Substitutions in a minibinder against a Lactobacillaceae iron chaperone

The starting design is a helical minibinder of 91 residues, modelled against strands and loops of an iron chaperone from Lactobacillaceae. Structures and outcomes are computed, not measured: each ranking reflects how a structure prediction model judges a variant's interface.

Target sequence: MNAEILEYIDNISNAENRKKFKSIIDWTMTNYPKLDMRMAWNQPTFTDHGTFIVSYKSTIDHISVTSEVYTIQKFTKEIRNSGYKYGKMTYQIPYSENFDSKLLQTLIDFNISDKRDTTRFWRKNSDA

Starting design: PSEPEARLRLLLAMIERFRYELQEGGAEGFDEDDQAMLQAMLQQFERPRNYEEFENDLDAREGFLFLMELFGNFPEEEEEEEAEEEKEEGD

The two are predicted to dock like this:
């Protein structure tokens, strides 16, 4: 884990939130060791062969998970079934709850597979 | 102006357009977390001193491309490709 991401985690002032945020980063690295990780847009961001896969931001009361509009839209039912709030390209994992690793795995697996043959960082708006 | 200067001026104008869109509800349906990500993308590239600085920052470029995909079609309005084109420079 690079120094910028370690610093991001260390700056999460609430100890329980810091532990939970670190655990989702560790989980991602453990389950997807081939993803590259860096700080981008002030948050830990994971990529695969130069394409965006997922990124995470800590807020006061939740972890914000960023994916792409297409991915969030495709899995809206699963996100809602987990009880998570969501926007067009993000969903929220409250720090008061354990994260649903099955949901996160579904989203990451889909992005890795669906973007396997592309070299664009973002999906085109016409991919839907 | 030189071509790099013209590109920088266009980039700065697009930055202002994106800032306007985010403030004026052009991101309807985007919740607070979505908007925070869009703001972070915008902040990554909002102060280049020259165009080369922008070109050499991968995340700035990718954030710009994302915002262009999201907001950048404002020129065409998706005019049913017509067809009609009369504007003076149309000649």
């Amino acid at each position: 884990m690079n120094a910028e991401i370690l610093e991001y985690i260390d700056n999460i002032s609430n100890a329980e939130n810091r532990k939970k945020f670190k655990s989702i980063i560790d989980w991602t690295m453990t389950n997807y060791p081939k993803l590259d990780m860096r700080m981008a847009w002030n948050q830990p961001t994971f990529t695969d062969h130069g394409t965006f896969i997922v990124s995470y931001k800590s807020t006061i009361d939740h972890i914000s998970v960023t994916s792409e509009v297409y991915t969030i839209q495709k899995f809206t039912k699963e996100i809602r079934n987990s009880g998570y709030k969501y926007g067009k390209m993000t969903y929220q994992i409250p720090y008061s709850e354990n994260f649903d690793s099955k949901l996160l795995q579904t989203l990451i697996d889909f992005n890795i597979s669906d973007k396997r043959d592309t070299t664009r960082f973002w999906r085109k708006n016409s991919d839907a | 102006p030189s071509e790099p200067e013209a590109r920088l001026r266009l980039l700065l104008a697009m930055i202002e357009r994106f800032r306007y869109e985010l403030q004026e509800g052009g991101a309807e349906g985007f919740d607070e977390d979505d908007q925070a990500m869009l703001q972070a993308m915008l902040q990554q590239f909002e102060r280049p001193r020259n165009y080369e600085e922008f070109e050499n920052d991968l995340d700035a470029r990718e954030g710009f491309l994302f915002l262009m995909e999201l907001f950048g079609n404002f020129p065409e309005e998706e005019e049913e490709e017509e067809a009609e084109e009369e504007k003076e420079e149309g000649d």

The binder meets the target with its second and fourth helices and the loop before the second. Binder D31 and D34 hydrogen bond to the target stretch from G87 to T90, and binder D33 to target H62, S64 and Q92. Binder M37, M41 and F66 lie among target W41, M89 and W122, while binder D59 forms a salt bridge with target R38. Each mutant is made from the best design so far, the incumbent, and compared with it. Substitution positions always refer to the binder.

E to N at position 69 leaves the ranking about where it was. In the fourth helix, the glutamate rests against target N125 and hydrogen bonds to its backbone. The shorter, neutral asparagine keeps a link to N125 through its own backbone, so the acid seems dispensable. The starting design stays.

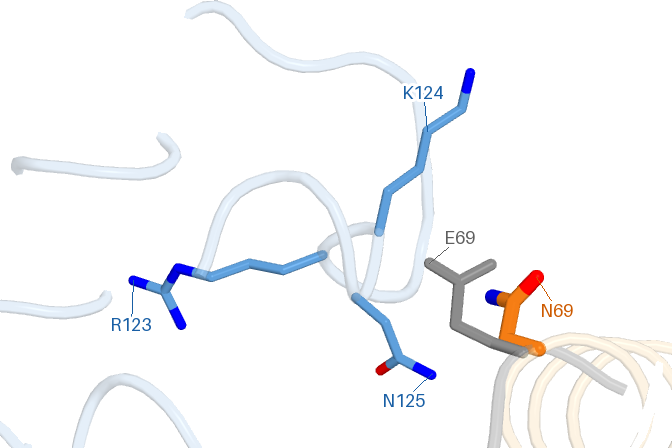
E to N at position 69 beside target R123, K124 and N125, with the old side chain gray, the new one orange and target residues blue. Dashes in these pictures mark polar contacts in a single prediction; some don't hold up in repeat predictions, and the text doesn't count them.

E to Y at position 69 also ranks level with the incumbent. The ring lies against target W122 and K124, and the binder backbone bonds to N125. The new packing may only offset what the glutamate supplied, and the substitution is not kept.

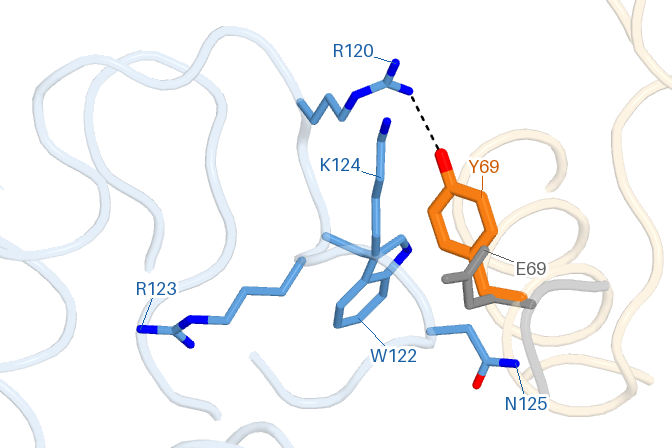
E to Y at position 69, with target W122, R123, K124 and N125.

With D to N at position 34, the mutant ranks lower. This second-helix aspartate hydrogen bonds to the backbone of target K88, M89 and T90, and to the T90 side chain. Asparagine holds only M89, and binder D31 and D33 lose contacts too. A carboxylate accepts hydrogen bonds on both oxygens, which probably suits this loop better than an amide of similar size.

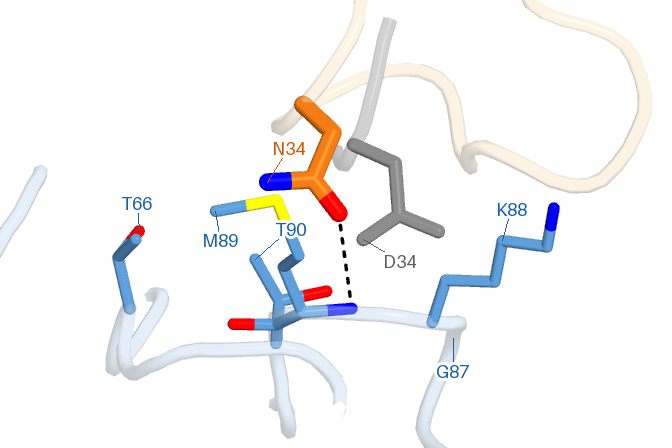
D to N at position 34, with target G87, K88, M89 and T90.

D to W at position 34 ranks far lower. Tryptophan leans on target M89 and T90 but makes none of the aspartate's hydrogen bonds, and binder D31, D33 and M37 each give up some packing. Bulk appears to be a poor replacement for polar anchoring here.

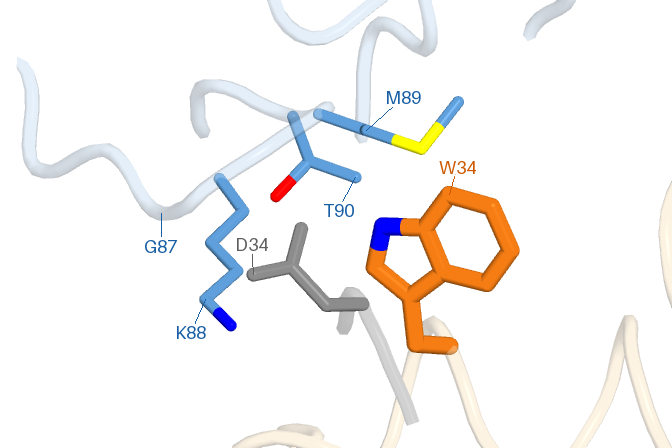
D to W at position 34, with target G87, K88, M89 and T90.

Combining D to P at position 34, L to V at position 38 and Q to F at position 44 drops the mutant far down the ranking. These second-helix residues originally meet the target's G87 to T90 stretch, M89 and W41, respectively. The mutant cannot be placed reliably, so its contacts are unknown. Losing D34 is a plausible cause, though the other substitutions may contribute.

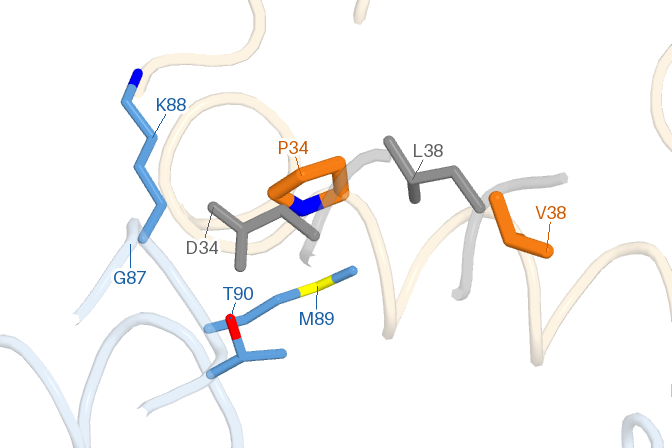
D to P at position 34 and L to V at position 38, laid onto the earlier pose, with target G87, K88, M89 and T90.

F to W at position 66 ranks below the incumbent. From the fourth helix, tryptophan keeps phenylalanine's contacts with target M89 and W122 and also reaches V69. The contacts do not explain the decline, although the larger ring may be harder to accommodate.

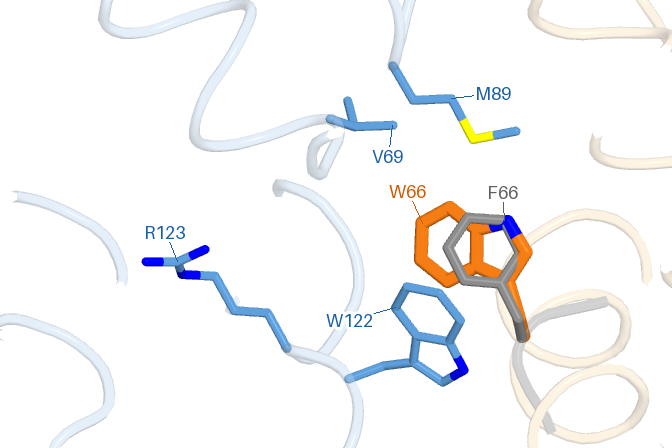
F to W at position 66, with target V69, M89, W122 and R123.

A mutant with D to N at position 34, M to H at position 41 and Q to A at position 43 ranks far lower. Its placement is too uncertain to read contacts from. Previously, binder M41 lay against target W41 and W122, and binder Q43 only grazed target N42. The asparagine alone costs less, so the other substitutions probably add harm, perhaps by putting polar histidine against the tryptophans.

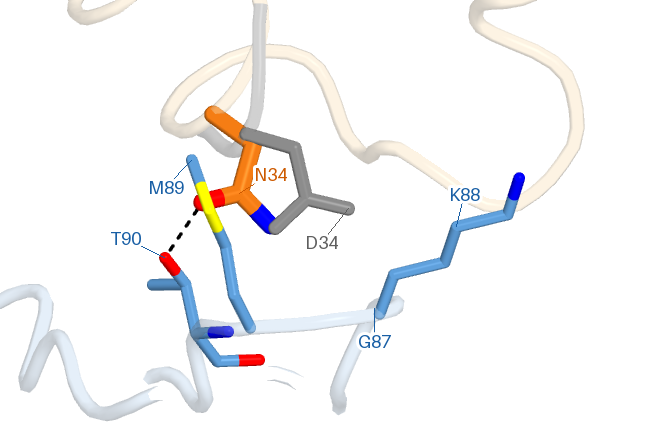
D to N at position 34, with target G87, K88, M89 and T90.

M to F at position 37 ranks higher. Methionine in this second-helix position touches target W41, T66 and M89. Phenylalanine keeps them all and extends to target Q43 and W122. A broad, rigid ring likely fills this largely nonpolar hollow better than a flexible chain. The mutant becomes the incumbent, carrying F37 forward.

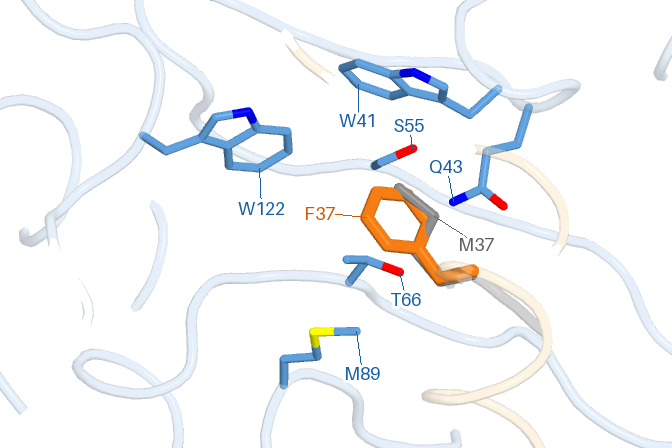
M to F at position 37, with target W41, Q43, T66, M89 and W122.

Together, G to L at position 29, L to V at position 58 and F to I at position 66 make little difference to the ranking. Positions 29 and 58 only skim target K88 and R38, before and after. Isoleucine leaves target M89 and meets W41 and F121 as well as W122. Binder E62 gains a salt bridge to target R38 and binder L70 reaches M89, but binder M41 and E62 lose contacts with W122. Gains and losses may cancel, and none of the substitutions is kept.

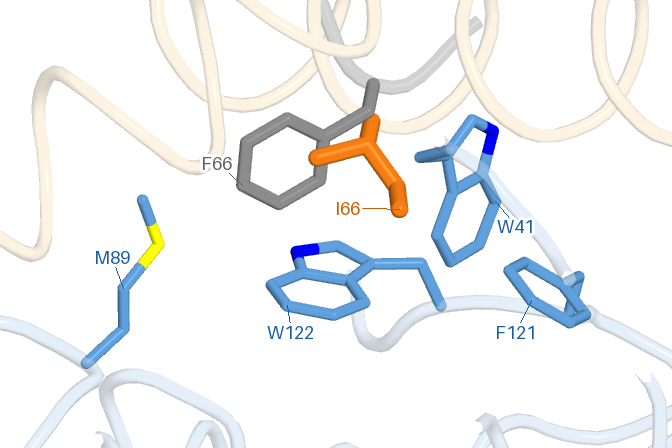
F to I at position 66, with target W41, M89, F121 and W122.

E to F at position 69 ranks alongside the incumbent. The ring trades the hydrogen bond to target N125 for packing against W122, R123 and K124. As with tyrosine, aromatic contact here brings no clear predicted benefit, and E69 remains.

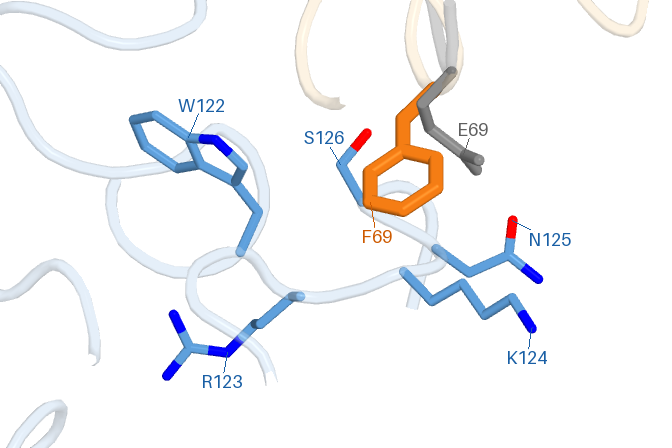
E to F at position 69, with target W122, R123, K124 and N125.

F to W at position 37, L to K at position 38 and L to D at position 70 together rank far lower. Tryptophan keeps phenylalanine's partners and adds target F52. Lysine loosens the contact with target M89, and aspartate loses leucine's faint touch on N125. Binder F30 and D31 also come away from target K88 and G87. Crowding at position 37 or charges in place of leucines could be responsible, but this mutant cannot separate them.

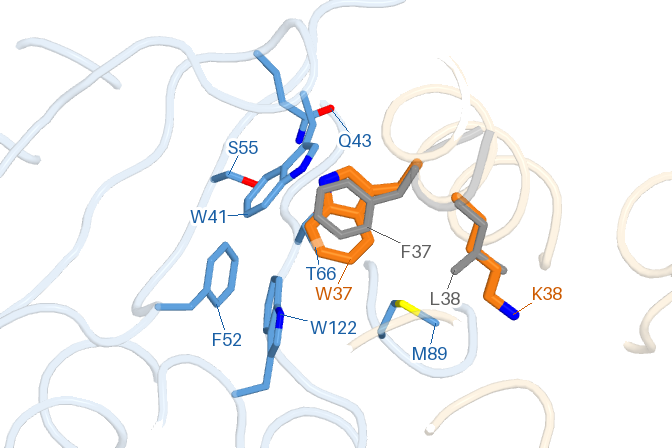
F to W at position 37 and L to K at position 38, with target W41, F52, T66, M89 and W122.

E to N at position 69, now alongside F37, again leaves the ranking essentially unchanged. Asparagine adds a hydrogen bond to the backbone of target R123, bonds further with N125 and rests on K124. A richer network need not improve predicted binding, and the incumbent stands.

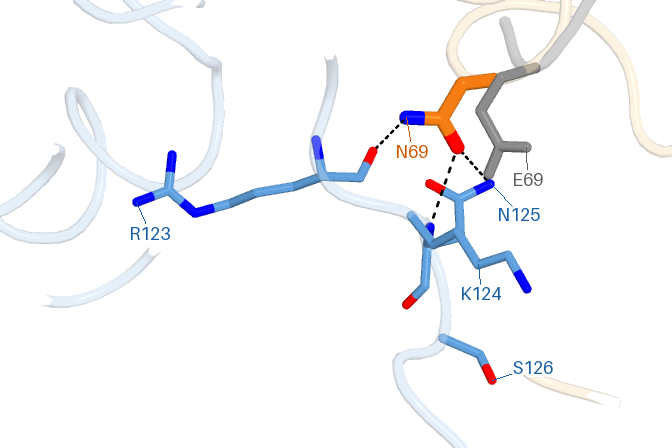
E to N at position 69, with target R123, K124, N125 and S126.

After M to P at position 41, the design ranks far lower. Methionine spans target W41 and W122, whereas proline reaches only W41. Binder D33, Q43 and E69 also lose contacts, with target S64, N42 and N125 respectively. Proline lacks the backbone NH that a helix relies on, so distortion of the second helix may explain the scattered losses.

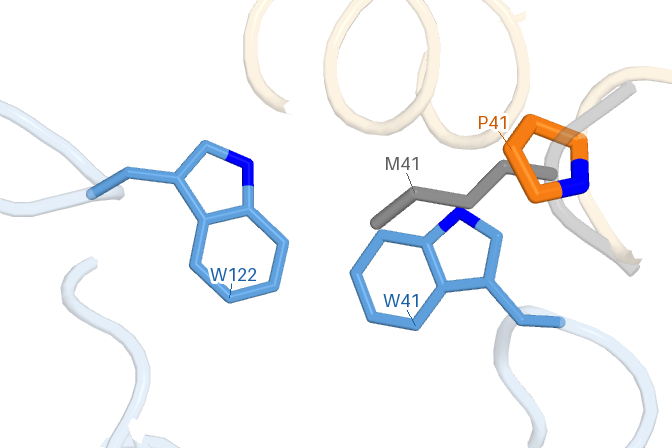
M to P at position 41, with target W41 and W122.

The mutant with E to Y at position 62, L to E at position 65 and F to L at position 66 ranks higher. Tyrosine retains the glutamate's packing on target F121 and backbone bond to W122, and adds contact with W41. Position 65, previously without a steady partner, now brushes W122. Leucine at position 66 keeps W122 but leaves target M89, as does binder L38. An aromatic ring among aromatic target residues is an appealing explanation, but no substitution is tested alone. All three fourth-helix substitutions pass into the new incumbent.

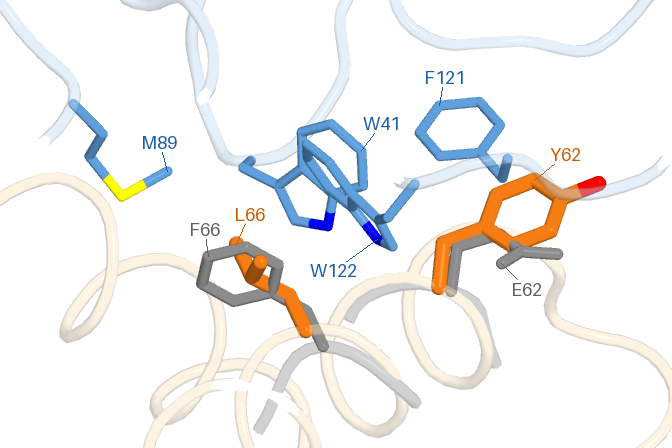
E to Y at position 62 and F to L at position 66, with target W41, M89, F121 and W122.

N to L at position 73 ranks much the same. Neither side chain at this loop position holds a lasting contact with the target, so the added hydrophobic surface presumably has nothing to meet. N73 stays.

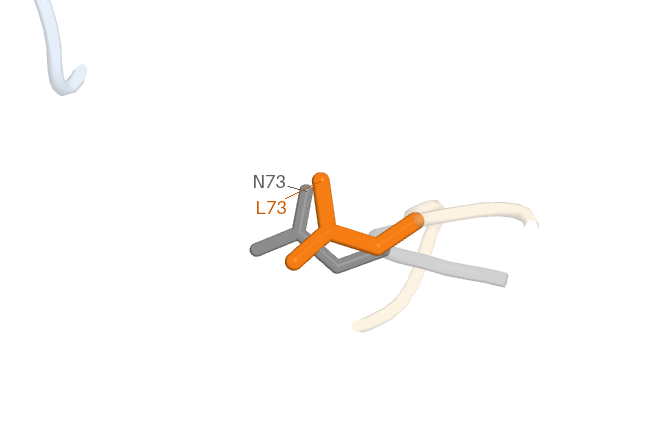
N to L at position 73, with no target residue close enough to draw.

E to P at position 88 moves the design neither appreciably up nor down. This fifth-helix position has no stable target contact with either residue, which probably explains why proline is tolerated here. It is not adopted.

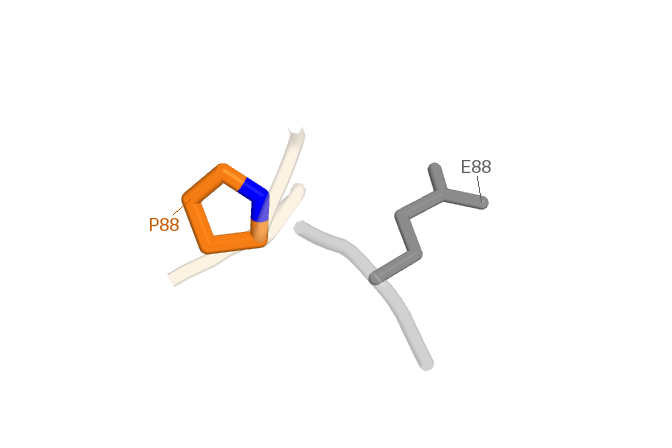
E to P at position 88, with the old binder laid onto the new pose and no target residue close enough to draw.

A to E at position 36 ranks about even with the incumbent. Alanine in the second helix scarcely reaches target K57, while glutamate forms a salt bridge with it. Such pairs often gain little when water competes for both charges, which may be the case here. A36 is retained.

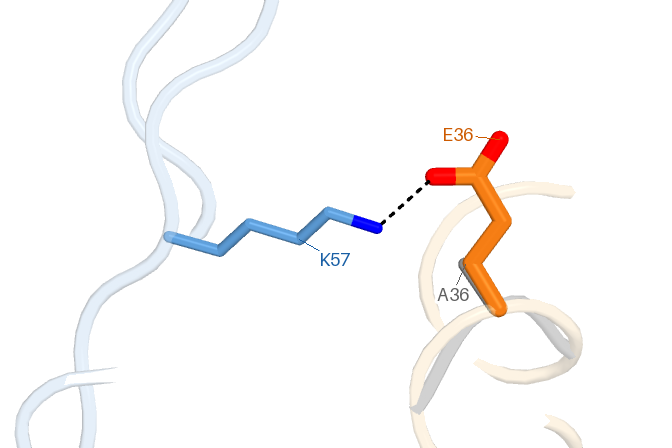
A to E at position 36, with target K57.

D to R at position 31 ranks far lower. The loop aspartate hydrogen bonds to target T90 and the backbone of G87. In the mutant the binder sits differently, with arginine against the like-charged target R38. A long, positive hydrogen bond donor probably cannot replace a short acceptor at the original site, so D31 stays.

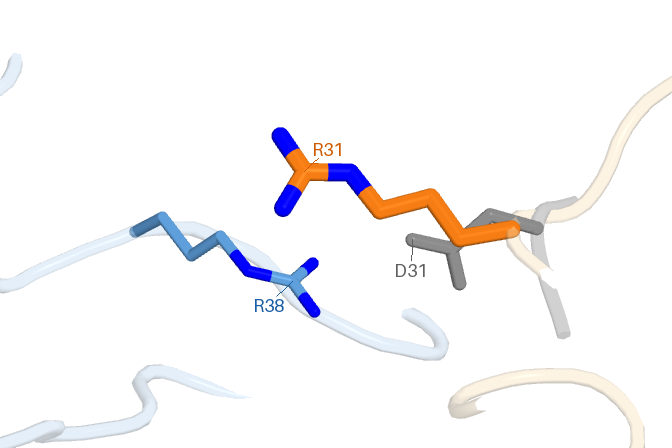
D to R at position 31, with the old binder laid onto the new pose and target R38 drawn.

The best design overall carries M to F at position 37, E to Y at position 62, L to E at position 65 and F to L at position 66. It ranks higher than the start, and its interface is predicted with confidence.

Final design: PSEPEARLRLLLAMIERFRYELQEGGAEGFDEDDQAFLQAMLQQFERPRNYEEFENDLDARYGFELLMELFGNFPEEEEEEEAEEEKEEGD

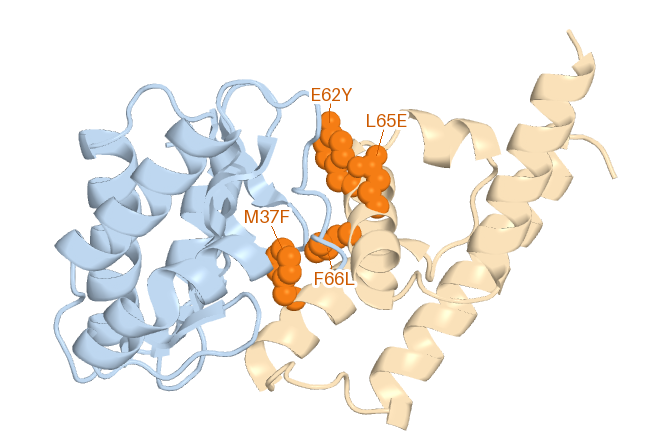
The whole final complex, with the target pale blue, the binder pale orange and the side chains that differ from the start as orange spheres.

Against this target, the predictions favor a polar anchor beside a nonpolar patch. The anchor uses short acidic side chains at binder positions 31 and 34 to hydrogen bond with the target's G87 to T90 stretch. Binder D33, facing target H62, S64 and Q92, and binder D59, paired with target R38, persist but are never varied. At the patch around target W41, M89, F121 and W122, the predictions favor phenylalanine at binder position 37 and keeping methionine at 41. Tyrosine at 62 and leucine at 66 are favored as a group with glutamate at 65.

The predictions argue against replacing D34, even with asparagine, and against arginine at position 31, proline at 41 and tryptophan at 66. Position 69 accepts polar and aromatic side chains alike, and the substitutions tried at 36, 73 and 88 offer no clear gain in predicted binding.